A lone tryptophan, next to last in the chain, marks the largely hydrophobic binding site on A-type ATP synthase subunit F from Methanosarcina acetivorans.

Target sequence: MELAVIGKSEFVTGFRLAGIRKVYEIVDVPSSESAVKSVLEDKSIGILVMHNDDISNLPEILRRNLNESVQPTVVALGGTGEGSMSLRDKIKQAVGVDLWK

Starting minibinder, 79 residues: SNSEEIRLSALKLVAVVIGAQAEGVSVEEIIEALGEVARESDDRKRVIRILKEFADRIGGEPELKTELIKLIEELEEEQ

Predicted complex (target, then binder):
């Protein structure tokens, strides 16, 4: 399984440098819709990363599809997202330690 | 397998840490948080493997990578 990232240039640049292969650069709502549909159709993608603002700008149907998605698991970052976790808690969740005990 | 689980955890860590940097979190704060999680973990060896895989994936972040390698060395010496 692979990680994909969808986002504007400044958001995705760090992921490219980190070696993420499935990078979908977007500039507007239509390009974000196209990217989301492509990712949801790709069975090789297990994790999708998007900025909260970009998710919020999607049509309701696509927002719902992302919120309900098990594969890919959606990791929403940045912005004033509701129920934001501390960095420490996000790291714990990412590494899977203590979450299973 | 265990290797794929380590890889996936490292990829999630890339997302979390790169996202934190985009929000202005300093390298120092990132390293402190990583160290706290590793030291509190019941399976420190597994966390260290994840951190090593993460370090290999952040070649474009030289300050973060340097400090991360130092943290990994500290965690290994403390065992």

The binder's first helix lies against target Leu3, Phe15, Ile47, Val49 and Ala94. Its second meets target Leu87 and Ile91 and forms salt bridges with Arg88 and Lys92, while its third reaches Val95. All structures and binding changes here are computed, and none has been checked by experiment. Each variant is built on and compared with the reference, the best design so far.

## Positions 42 and 57

What does D42G+R57N do? It comes out ahead in the prediction and becomes the reference. Loop residue 42, previously without a steady partner, now grazes target Leu99 and Trp100, while position 57 in helix 3 still brushes Ala18. Binder Gly59 gains a backbone hydrogen bond to Ala18, though Glu40 loses its salt bridge to target Lys92. Neither mutation can be credited alone.

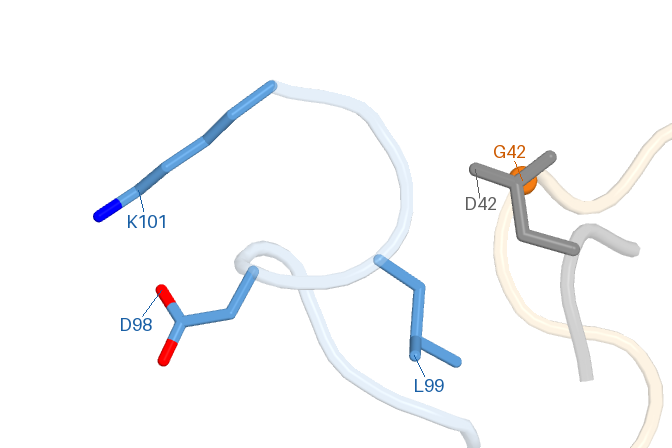
D42G, with the old residue in gray, the new in orange, and target Asp98, Leu99 and Lys101 in blue. In every panel, a dashed line is a polar contact in that particular model; the text follows the consensus of the predictions, so the two can differ.

## Positions 13 and 15

How does L13I+A15Y fare in helix 1? It is a far poorer predicted binder and is dropped. Position 13 trades target Ile91 and Ala94 for Val95, and position 15 leaves Val49 and Val75 for Phe11, Phe15, Leu77 and Gly78. The binder shifts and loses contacts with target Met1, perhaps because tyrosine cannot fit where alanine sat.

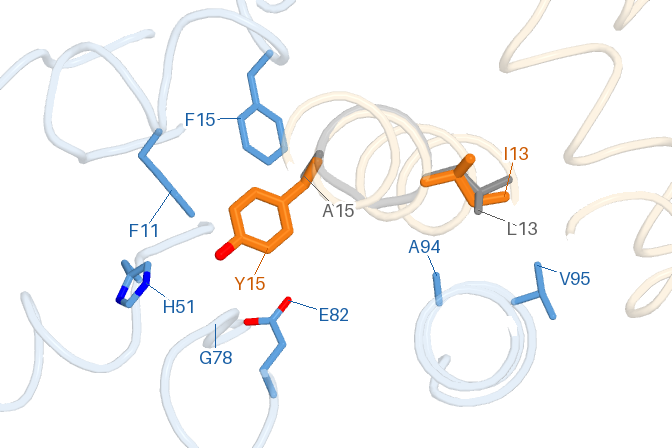
L13I+A15Y near target Phe11, Phe15, Ala94 and Val95, with the old binder laid onto the new pose.

## Position 9

Does S9I change the picture? It scores level with the reference, which stays. This helix 1 position keeps touching target Val95, but without serine's hydroxyl it loses a hydrogen bond to the Ala94 backbone. That bond appears dispensable.

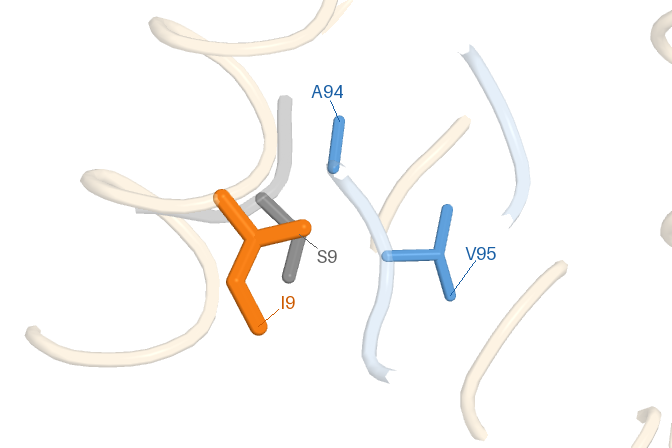
S9I beside target Ala94 and Val95.

## Position 4

What follows from the charge reversal E4R? The variant is a better predicted binder and is carried forward. Early in helix 1, glutamate had no lasting target contact, whereas arginine rests against target Met1. Its longer reach may explain the gain, which comes despite the loss of binder Gly59's hydrogen bond.

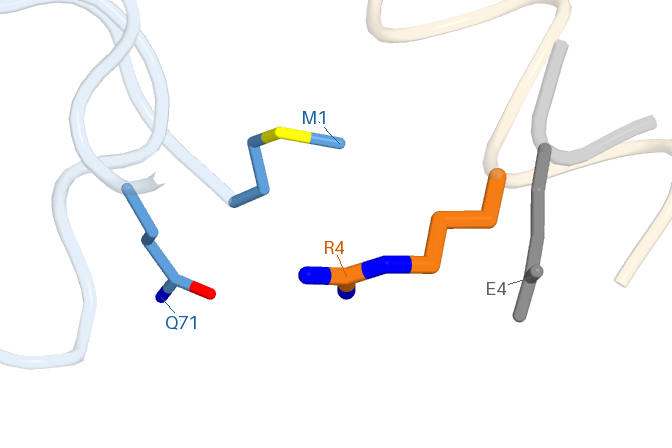
E4R with target Met1 and Gln71.

## Positions 7 and 59

And R7Y+G59I? It falls far behind in the prediction and is discarded. In helix 1, tyrosine keeps arginine's hydrogen bond to the target Met1 backbone, and loop position 59 still only skims Ala18. Binder Leu11, however, loses target Met1, Glu2 and Leu3. Either the ring or a stiffer loop could be unseating the helix.

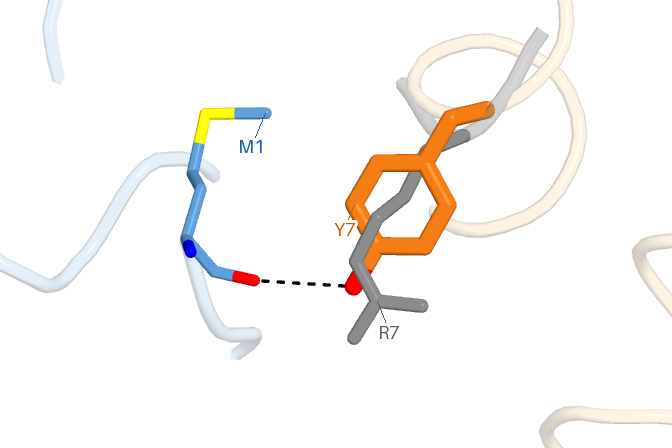
R7Y beside target Met1.

## Positions 7 and 61

Where does R7G+E61L land? It ties in the prediction and is not kept. Glycine gives up the hydrogen bond to target Met1, while leucine in the loop touches target Ala18 as glutamate did. Binder Arg7 thus seems nonessential, unless the leucine compensates.

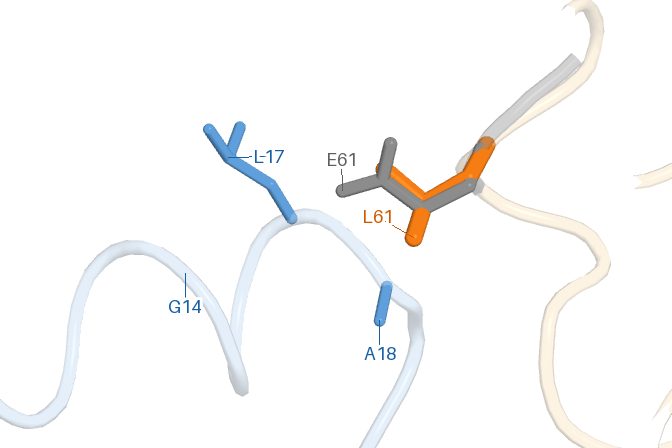
E61L with target Gly14, Leu17 and Ala18.

## Position 4 again

What happens with R4I? It scores below the reference, so arginine stays. The shorter, branched isoleucine hardly reaches target Met1, and binder Leu11 and Ala15 lose target Leu3 and Val49, respectively. Reach seems to matter more here than hydrophobicity.

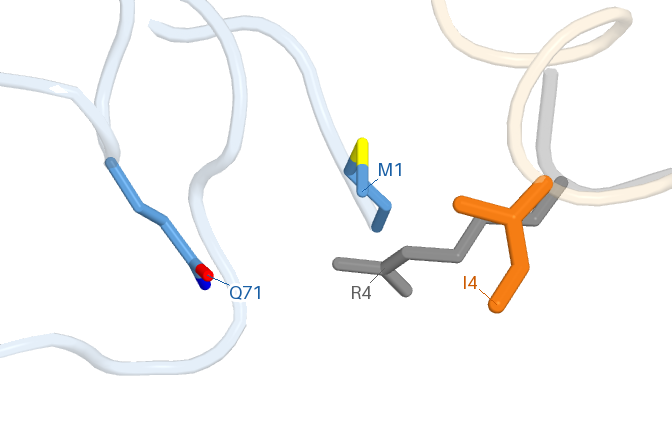
R4I with target Met1 and Gln71.

## Positions 22 and 33

What comes of making two alanines polar with A22Q+A33D? The pair comes out ahead in the prediction and becomes the reference. In helix 1, Gln22 hydrogen-bonds to the backbone of target Phe11, where alanine had no steady contact. In helix 2, position 33 stays against target Leu87, now joined by binder Ala20. The new bond is a plausible cause, but neither mutation is tested alone.

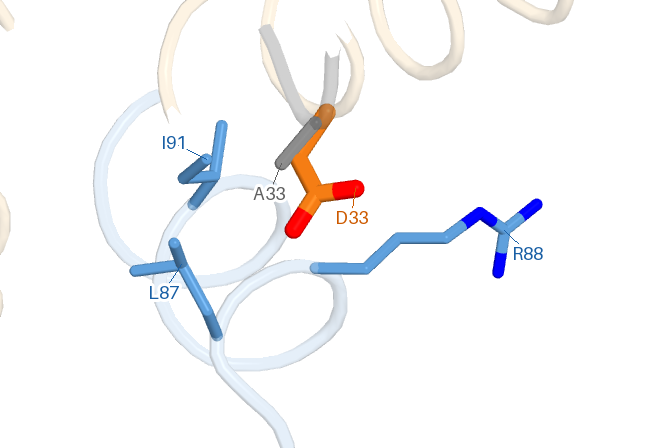
A33D near target Leu87, Arg88 and Ile91.

## Positions 8 and 36

Does L8M+E36D make a difference? Predicted binding is about the same, and the reference stands. Methionine in helix 1 covers target Met1 and Ile47 as leucine did, and aspartate in helix 2 preserves the salt bridge to target Arg88.

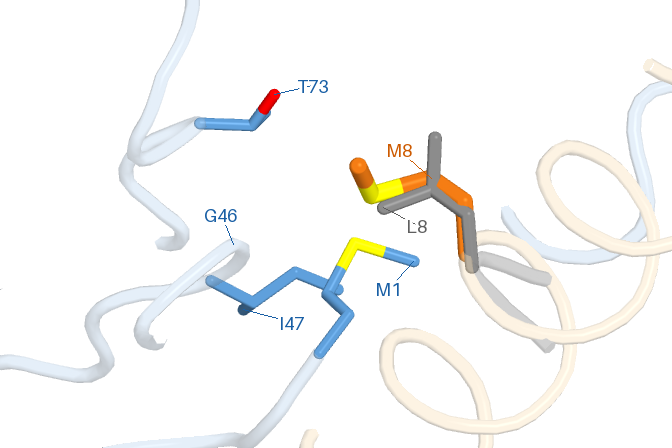
L8M among target Met1, Gly46, Ile47 and Thr73.

## Positions 20 and 36

How about A20S+E36D? It scores alongside the reference and is set aside. Serine in helix 1 keeps alanine's contact with target Leu87, but binder Asp36 now makes no salt bridge to Arg88. A new one between binder Lys12 and target Asp98 may offset that.

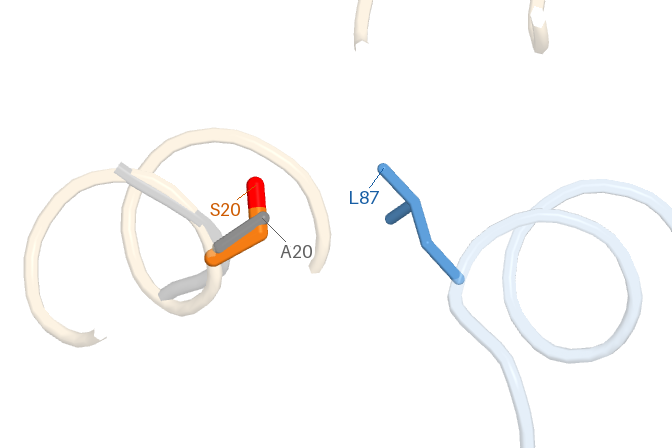
A20S beside target Leu87.

## Positions 8 and 33

What does L8I+D33Q bring? The prediction is essentially unchanged, so neither mutation is kept. Binder position 8 retains target Met1 but loses Ile47. Glutamine meets target Leu87 as aspartate did, suggesting that position 33 need not be charged.

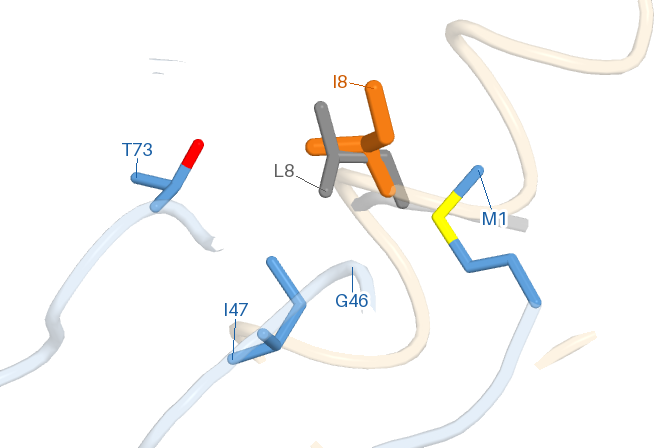
L8I with target Met1, Gly46, Ile47 and Thr73.

## Position 60

How does the loop take G60W? The variant draws level in the prediction, and glycine stays. A backbone hydrogen bond with target Ala18 gives way to packing against the same residue. Binder Gln22 gains hydrogen bonds while the start of helix 1 sheds contacts, possibly an even trade.

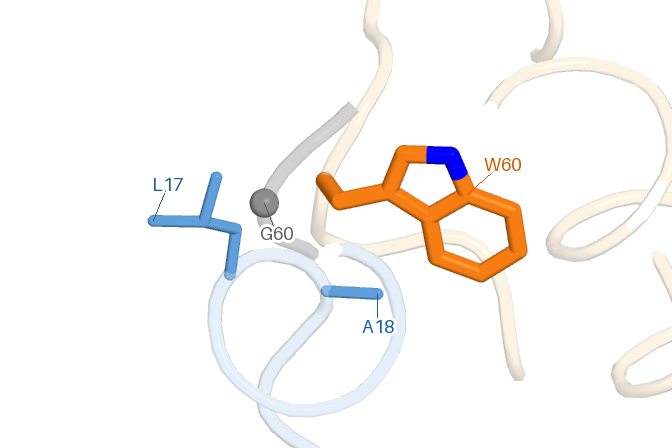
G60W beside target Leu17 and Ala18.

## Position 42 again

What about G42Y? It is neither a better nor a poorer predicted binder and is not adopted. Glycine only grazed target Lys101, whereas tyrosine lies against both Asp98 and Lys101. Extra contact with this charged tail apparently adds little.

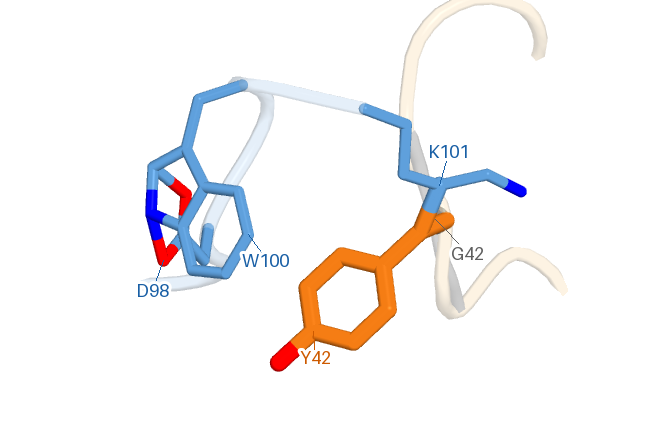
G42Y with target Asp98, Trp100 and Lys101.

## Positions 12 and 60

How does K12I+G60F compare? It scores far below the reference and is dropped. Isoleucine in helix 1 keeps target Ile47 and Ala94 and adds Val75, while phenylalanine replaces the backbone bond to Ala18 with packing. Binder Leu8 and Leu11 both lose target Met1. Since position 60 tolerates tryptophan, suspicion falls on the branched Ile12, though it is not tested alone.

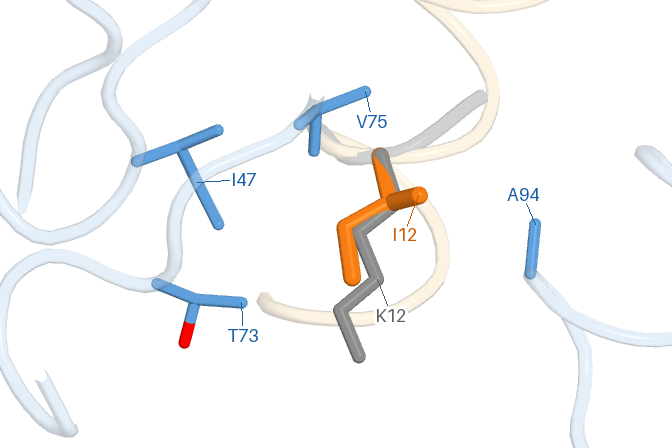
K12I among target Ile47, Thr73, Val75 and Ala94.

## Positions 12 and 60 again

And K12S+G60I? It comes out about even in the prediction, leaving the reference in place. Serine keeps target Ala94 but loses Ile47, and isoleucine gives up the Ala18 bond without finding another partner. Position 12 may accept a small side chain more readily than a bulky, branched one.

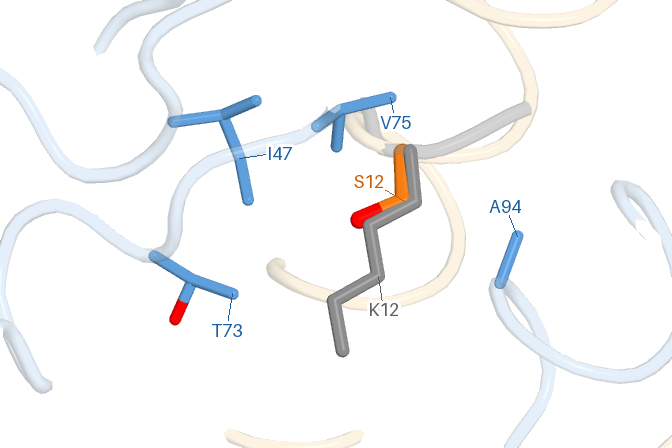
K12S among target Ile47, Thr73, Val75 and Ala94.

## Position 19

What does G19Y do in helix 1? It is a better predicted binder and becomes the reference. Glycine scarcely reached target Phe15 and Leu77, whereas tyrosine settles against Phe11, Leu77 and Gly78. Binder Gln22 adds hydrogen bonds to the backbone of target Glu10 and Gly14, although some contacts earlier in the helix lapse. The ring probably fills vacant hydrophobic space, and replacing glycine may also steady the helix.

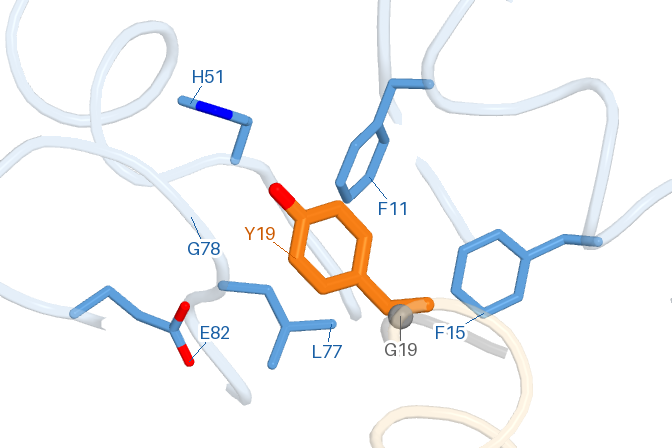
G19Y near target Phe11, Phe15, Leu77 and Gly78.

## What this target wants

The best design carries E4R+G19Y+A22Q+A33D+D42G+R57N. It is a far better predicted binder than the start, with a confidently modelled interface.

Final sequence: SNSREIRLSALKLVAVVIYAQQEGVSVEEIIEDLGEVARESGDRKRVIRILKEFADNIGGEPELKTELIKLIEELEEEQ

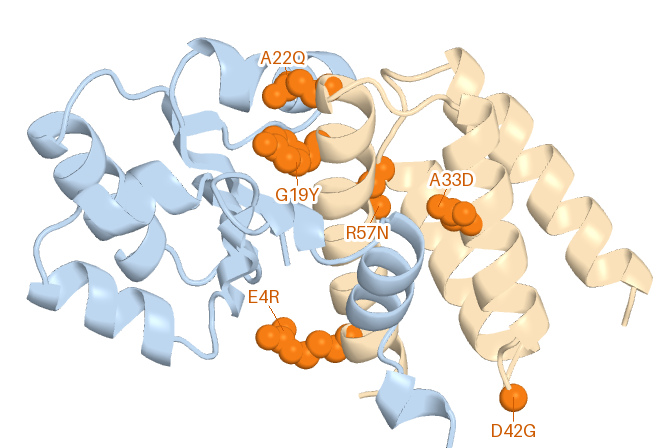
The final complex, with the target pale blue, the binder pale orange and side chains that differ from the start as orange spheres.

The predictions favor a mostly hydrophobic face on helix 1. Binder Leu11 covers the target's first three residues and Ile47, Leu13 meets Ile91, Ala94 and Val95, and Ile18 lies against Gly14, Phe15 and Ala18. Along that helix they favor a long arginine at position 4, a small residue at 15, an aromatic ring at 19 and probably a hydrogen-bonding glutamine at 22.

Binder Leu34, Val37 and Ile50 extend the hydrophobic cover over target Ile91 and Val95, while acidic side chains at 36 and 40 pair with target Arg88. Binder Asp43 and Arg46 meet target Trp100, and the loop at 60 and 61 holds target Ala18.

The predictions disfavor isoleucine in place of binder Arg4 and, strongly, the pairs L13I+A15Y, R7Y+G59I and K12I+G60F. Each pair puts a ring or a branched side chain where helix 1 already meets the target. Added bulk fares best where that helix has room to spare, while enlarging a loop residue alone brings no predicted gain.